# Reading a minibinder interface on FliW

The target was FliW, a flagellar assembly factor from Paenibacillus, possibly represented here by a single domain. Its binding site was a largely nonpolar surface of loops, with contributions from strands and a helix, and with acidic side chains scattered among them.

Target sequence: MAFSFIRKMKFRKNRRCVALVKVETVLFGEIEIRDDQIIRFPGGIPGFEDHEKFTIIEPDPSVPFSYLQSIEDQELHFILADPFVFFKSYEFEVPRGVQEEIEIDSPEVLAIKSIVSVQDKLEEATANLLAPIVINTKKMLAKQVVLHDTVYTTKHKLFELAVSE

Starting binder, a helical design of 80 residues: MSKAAKIKAVKLKVKKIMKEMKKYQKENGVPSELNENGEPKLSPPLQLIVMGKLQLYIQDEPEEDRKIYKKIAFDQFEEQ

The predicted pose of the binder on its target:
């Protein structure tokens, strides 16, 4: 959190009842976050079940990209996109079991993010629309949900570019 | 405005955004690789932020034009 969080931290450090946590990251170096910015994934993320604590790093909150950073492993991060900005027709229902697991009590607390994959080149980046991250922003609980009976895949292109001549 | 003039304006806008992000990278100690001349390249996480800012700048342009403008940014990343 070398960005907006660091500036805020300077003025609040001595007067908060919310604990501050230092987080090492390979992408942004050492950042400092508030304890209430930790998002818990009950049972972890598929493939990373031992990692339940993450935070979202937003270098610029106005843009539709952010980073899901493990609190405990500086090398473990995921690129997040706002899927509704890039895929205007994207829609799905959050399964009831997931809603109960992450304690969603109204649609207003719900945030949806898609994990972005980059193989070699950023222009070839894809979004996983098959398995969105569903976040309860009030309770700070989240889950990666694999959708069923859907046309969505794990590799939807984020950037449609003009064809070279 | 002509198409050529619009493309020139986008090229200048991308260069400005990239310069701002490189300044941010330097001032905040964001890890970066060096190019062949020993100069810091804009790191991939900040390149993505450039794309986000560009998206907002061109959001009202026709889809076919937006594709051209996005390619401009990726070409400039390649040229670092």
């Amino acid at each position: 959190m070398a960005f907006s969080f660091i500036r805020k931290m300077k003025f609040r450090k001595n007067r908060r009842c919310v604990a501050l946590v230092k987080v090492e990251t390979v992408l942004f170096g050492e950042i400092e976050i508030r304890d209430d910015q930790i998002i818990r994934f009950p049972g972890g993320i598929p493939g990373f079940e031992d990692h339940e604590k993450f935070t979202i790093i937003e270098p610029d909150p106005s843009v539709p990209f952010s980073y899901l950073q493990s609190i405990e492993d500086q090398e473990l991060h995921f690129i997040l996109a706002d899927p509704f900005v890039f895929f205007k027709s994207y829609e799905f229902e959050v399964p009831r079991g997931v809603q109960e697991e992450i304690e969603i009590d109204s649609p207003e607390v719900l945030a949806i993010k898609s994990i972005v994959s980059v193989q070699d080149k950023l222009e070839e980046a894809t979004a996983n629309l098959l398995a969105p991250i569903v976040i309860n922003t009030k309770k700070m609980l989240a889950k990666q949900v694999v959708l069923h009976d859907t046309v969505y895949t794990t590799k939807h292109k984020l950037f449609e570019l003009a064809v070279s001549e | 405005m002509s198409k050529a003039a619009k493309i020139k304006a986008v090229k200048l806008k991308v260069k400005k955004i990239m310069k701002e992000m490189k300044k941010y990278q330097k001032e905040n100690g964001v890890p970066s690789e060096l190019n062949e001349n020993g100069e810091p390249k804009l790191s991939p996480p900040l390149q993505l932020i450039v794309m986000g800012k560009l998206q907002l700048y061109i959001q009202d342009e026709p889809e076919e034009d937006r594709k051209i403008y996005k390619k401009i940014a990726f070409d400039q990343f390649e040229e670092q």

Every structure and outcome here was predicted by a model, and none was tested experimentally. Each variant made one substitution in the best design so far, called the reference, and was compared with it.

## Around the target's Leu122 and Phe159

F74Y added a hydroxyl to the binder's Phe74, which sat in helix 3 against the target's Leu122, Glu123, Phe159 and Leu161. The variant came out behind in the prediction. Tyrosine kept only Glu123, and new contacts elsewhere, including binder Leu48 with target Ile79, did not compensate. The hydroxyl was probably hard to accommodate among nonpolar groups, and binder Glu63 also came near the like-charged target Glu160.

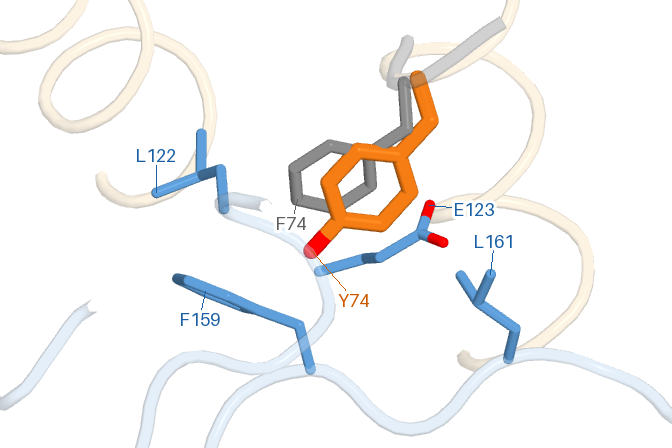
F74Y, with the old side chain in gray, the new one in orange, and the target's Leu122, Glu123, Phe159 and Leu161 in blue. The close-ups each come from a single predicted structure, whose polar contacts are dashed; only those that persist from model to model count as bonds in the text.

In helix 2, the binder's Leu48 lay against the target's Phe65 and Phe159. L48M left predicted binding about the same. Methionine kept both partners and also reached the target's Ile79 and Leu122, but its flexibility may have offset the wider reach.

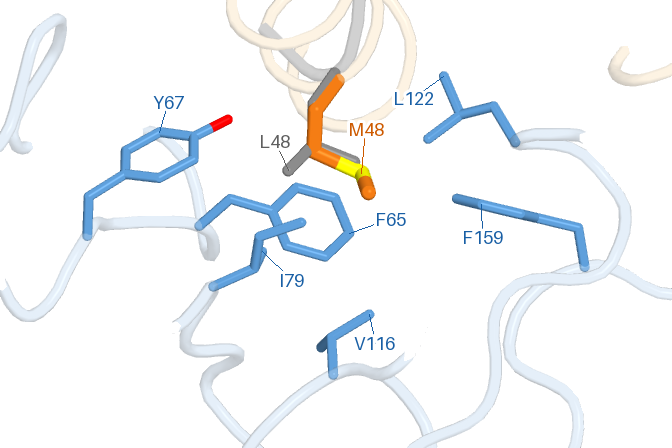
L48M among the target's Phe65, Tyr67, Ile79, Val116, Leu122 and Phe159.

F74N replaced the binder's ring at the target's Leu122, Glu123, Phe159 and Leu161 with a small amide. The calculation disfavored it. Asparagine hydrogen-bonded to Glu123 and still touched Leu161, but lost Leu122 and Phe159. Although the binder's Met51 and Phe77 now reached Leu122, the hydrogen bond was apparently a poor trade for nonpolar packing at this position.

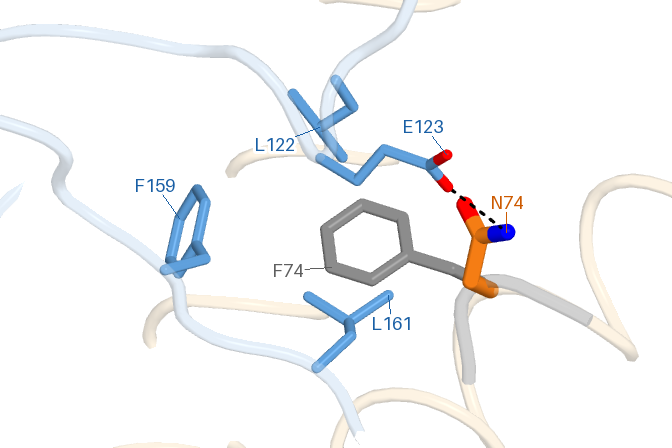
F74N with the target's Leu122, Glu123, Phe159 and Leu161.

M51L changed a helix 2 residue of the binder that rested on the target's Phe159. The variant came out level with the reference. Leucine held Phe159 and added the target's Leu122, suggesting that either hydrophobic side chain served.

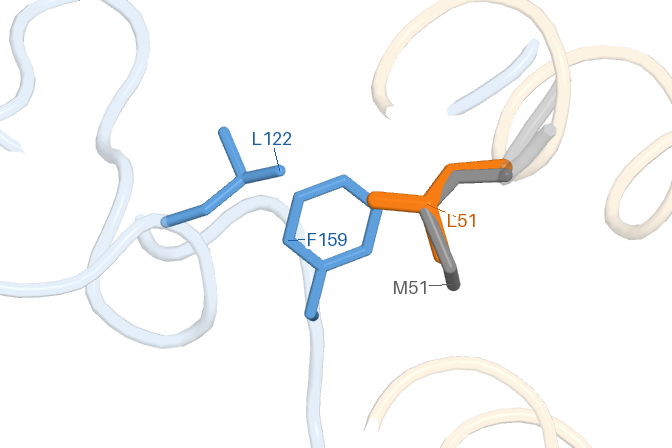
M51L beside the target's Leu122 and Phe159.

## Helix 1 and the rim of the interface

The binder's Ala5, early in helix 1, had no lasting contact with FliW. A5L made no appreciable difference to the prediction, and the larger leucine found no partner either.

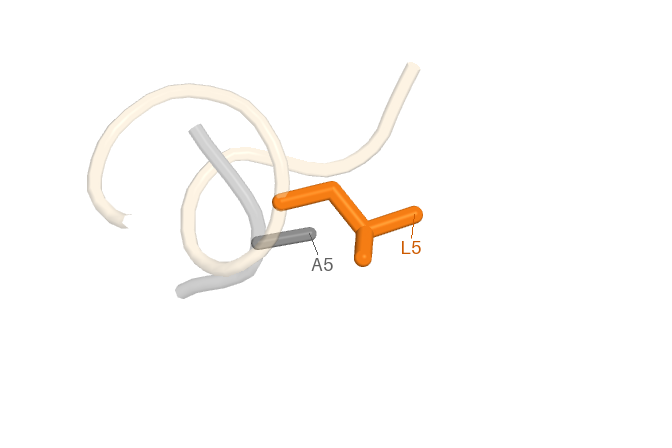
A5L, with no target residue near enough to be drawn.

N28V, further along that helix, replaced another binder residue without a persistent target contact. By the model, it was about as likely to bind. Valine also made no lasting contact, so the extra hydrophobicity presumably had nothing to act on.

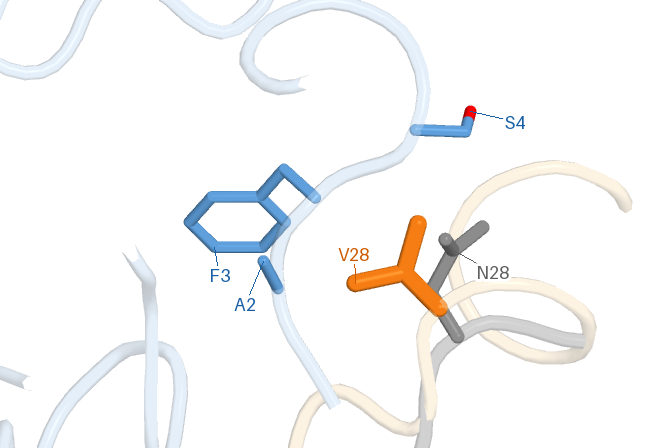
N28V near the target's Ala2, Phe3 and Ser4.

In helix 3, the binder's Ile68 leaned on the target's Ala162. I68T was neither favored nor disfavored. Threonine only grazed that alanine, which suggested that the original contact had contributed little.

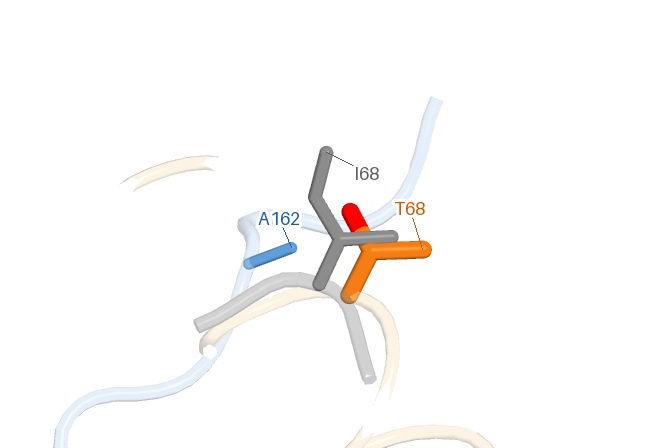
I68T next to the target's Ala162.

Y24W enlarged the binder's Tyr24, a helix 1 residue that brushed the target's Ala2 and Phe3. Predicted binding was essentially unchanged. Tryptophan settled on the target's Pro59, and binder Leu48 reached target Ile79. Binder Glu78, however, approached target Glu123, and repulsion may have cancelled any gain. The starting design was still the reference.

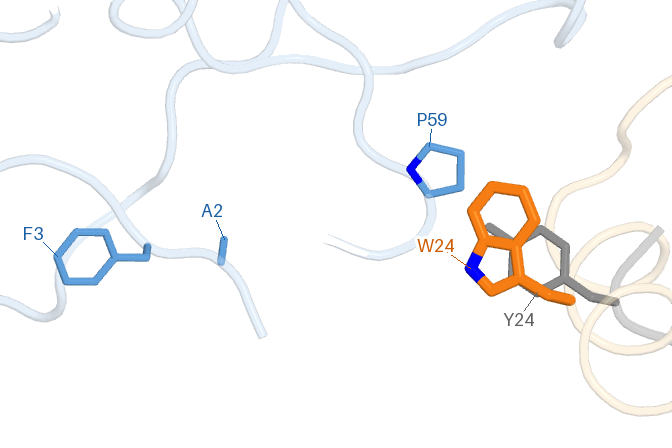
Y24W with the target's Ala2, Phe3 and Pro59.

## The target's Phe159 loop and the binder's scaffold

The binder's Lys70, in helix 3, lay against the target's Leu161. K70Y came out far ahead in the prediction and became the reference. Tyrosine packed against the target's Phe159, while binder Gln55 gained target Val85. A broad, rigid ring probably covered this hydrophobic loop better than a flexible chain ending in a charge.

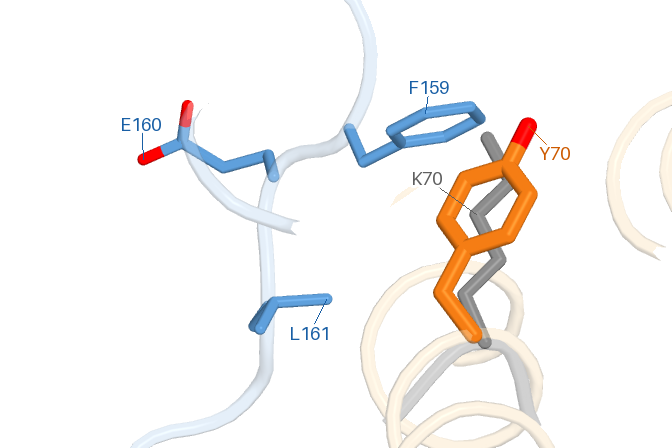
K70Y beside the target's Phe159, Glu160 and Leu161.

I17A shortened the binder's Ile17, a helix 1 residue with no stable contact to FliW. It was predicted to improve binding greatly and was carried forward alongside K70Y. Alanine made no contact either, although binder Leu56 gained target Pro64 and binder Gln55 lost target Val85. These shifts hardly explained so large an effect. The smaller side chain may have let the binder's helices settle differently.

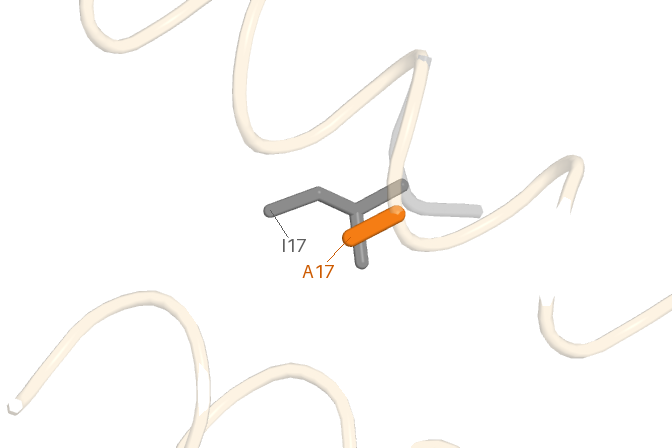
I17A, with no target residue within drawing range.

## The binder's loop and helix 3

P31S altered the loop after helix 1, where the binder's Pro31 touched the target's Phe28. The calculation put it on a par with the reference. Serine made no lasting contact, and binder Pro45 also let go of Phe28, so packing on that ring seemed dispensable here.

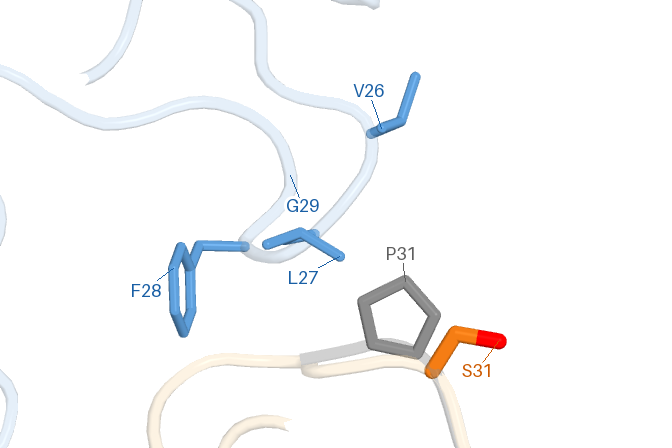
P31S near the target's Val26, Leu27, Phe28 and Gly29.

Y70A removed the ring of the binder's Tyr70, which by now lay on both Phe159 and Leu161 of the target. This variant was less likely to bind, by the model. Alanine lost Phe159 and only skimmed the target's Glu160 and Leu161. The result suggested that the ring itself was useful, beyond any benefit from removing lysine's charge.

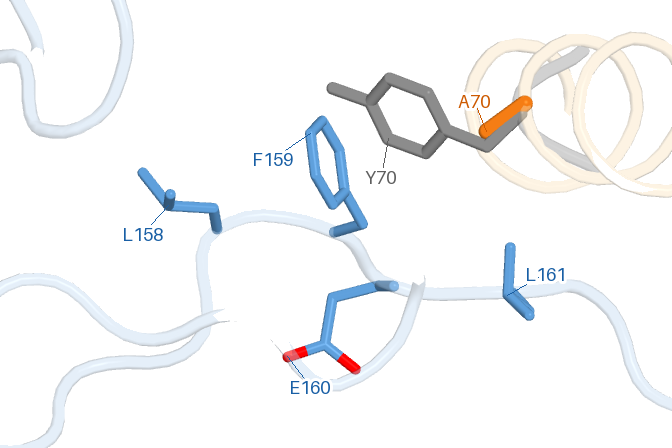
Y70A with the target's Leu158, Phe159, Glu160 and Leu161.

F74L put an aliphatic side chain where the binder's Phe74 met the target's Leu122, Glu123, Phe159 and Leu161. It came out even in the prediction, and phenylalanine stayed. Leucine gave up Phe159 but kept the others, while the binder's Leu48, Glu63 and Phe77 gained the target's Ile79, Glu160 and Leu122, respectively. Unlike tyrosine and asparagine, leucine was wholly nonpolar and held on to Leu122, which probably mattered more than aromaticity.

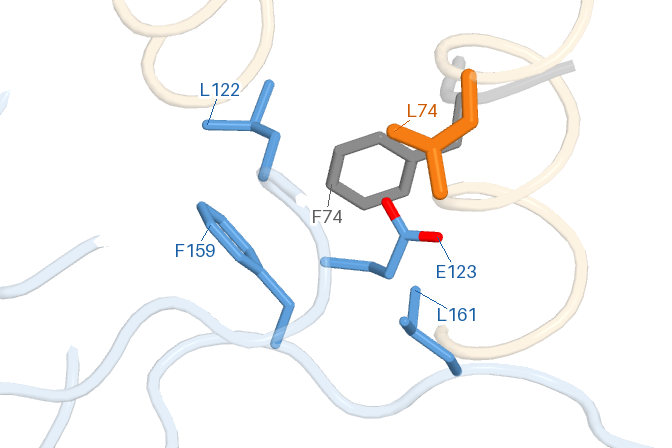
F74L against the target's Leu122, Glu123, Phe159 and Leu161.

## The target's Pro59 loop and neighboring edges

In this reference, the binder's Tyr24 rested on the target's Pro59. Y24Q was predicted to impair binding. Glutamine scarcely reached the proline, and the binder's Pro31, Ile49 and Leu56 lost the target's Phe28, Phe65 and Pro64, respectively. Since tryptophan had been tolerated earlier, an aromatic ring here may have helped seat the binder more widely.

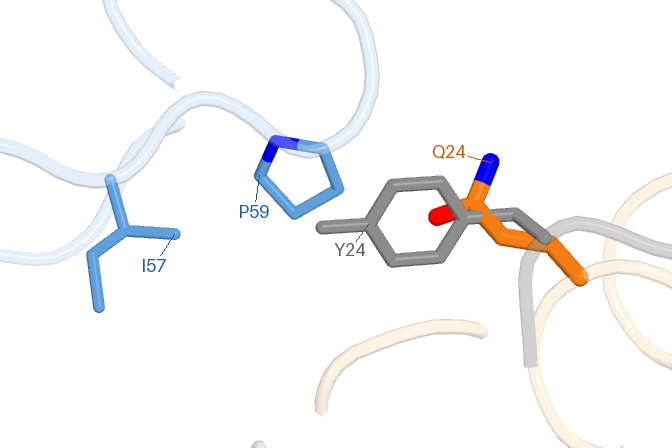
Y24Q near the target's Ile57 and Pro59.

Q55V changed the binder's Gln55, which met the target's Phe86 from helix 2. The calculation favored it, and it became the new reference. Valine had the same partner, so the gain probably came from the character of the contact: a compact hydrocarbon could cover an aromatic ring without shielding a polar amide from water.

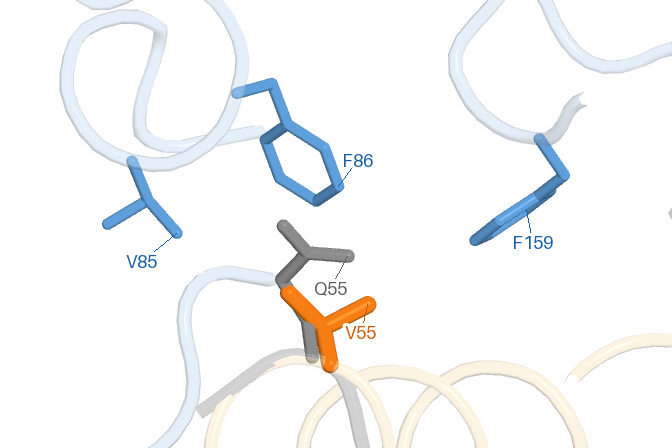
Q55V with the target's Val85, Phe86 and Phe159.

The binder's Lys67, in helix 3, ran along the target's Glu160, Leu161 and Ala162, with a hydrogen bond between its backbone and that of Ala162. K67Q had no clear effect on predicted binding. Glutamine kept the packing without the hydrogen bond, so neither that bond nor the positive charge appeared essential.

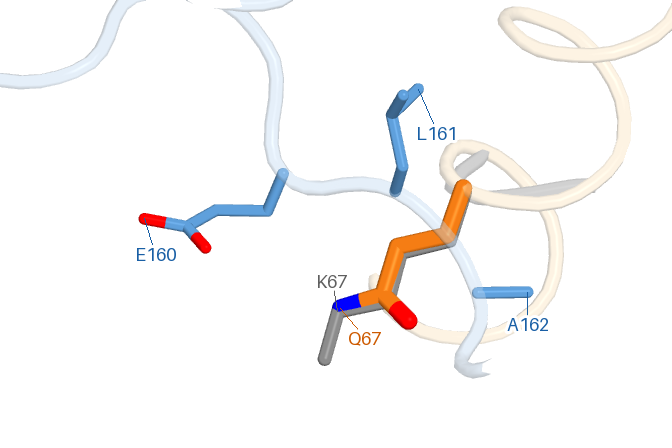
K67Q alongside the target's Glu160, Leu161 and Ala162.

L56Q put an amide in place of the binder's Leu56, which lay on the target's Pro64 from helix 2. The variant fell behind in the prediction. Glutamine exchanged that packing for a hydrogen bond to the backbone of target Ser62, and binder Pro31 lost target Gly29. As with Asn74, the new bond apparently did not repay the lost nonpolar contact.

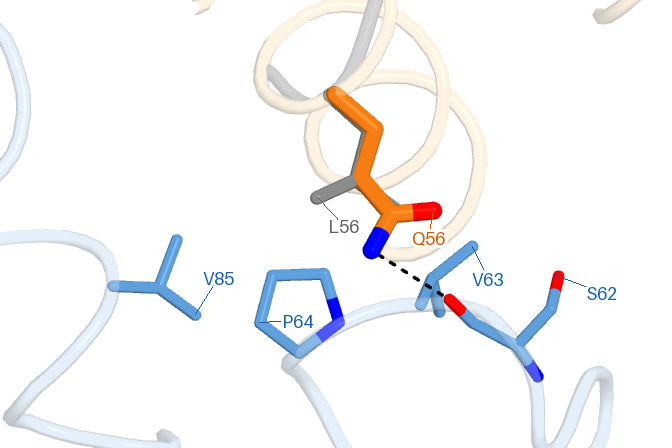
L56Q with the target's Ser62, Val63, Pro64 and Val85.

## What FliW asked of a binder

The best design carried I17A/Q55V/K70Y. It came out far ahead of the start in the prediction, with a confidently modelled interface.

Final binder sequence: MSKAAKIKAVKLKVKKAMKEMKKYQKENGVPSELNENGEPKLSPPLQLIVMGKLVLYIQDEPEEDRKIYYKIAFDQFEEQ

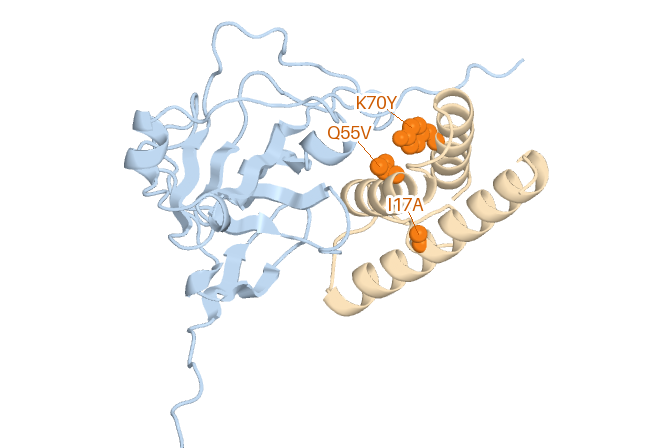
The final complex, with the target in pale blue, the binder in pale orange and the side chains that differ from the start as orange spheres.

The predictions favored nonpolar cover for the target's Leu122, Phe159 and Leu161. On the binder, that meant an aromatic ring at position 70, phenylalanine or leucine at 74, and leucine or methionine at 48 and 51. They also favored valine at binder position 55 against target Phe86, leucine at 56 against target Pro64, and an aromatic at 24 by target Pro59. Away from the contacts, alanine was preferred to isoleucine at binder position 17, for uncertain reasons.

Other contacts persisted from the start but were never substituted, so their worth remained untested. Binder Pro45 packed against and hydrogen-bonded to target Tyr67, binder Ile49 lay on target Pro59 and Val63, and binder Lys53 formed a salt bridge with target Asp60.

The substitutions tried at binder positions 5, 28, 31, 67 and 68 made little difference. The calculation argued against trimming the ring at 70 to alanine, adding a hydroxyl at 74, or placing an amide at 24, 56 or 74, even where the amide could form a hydrogen bond.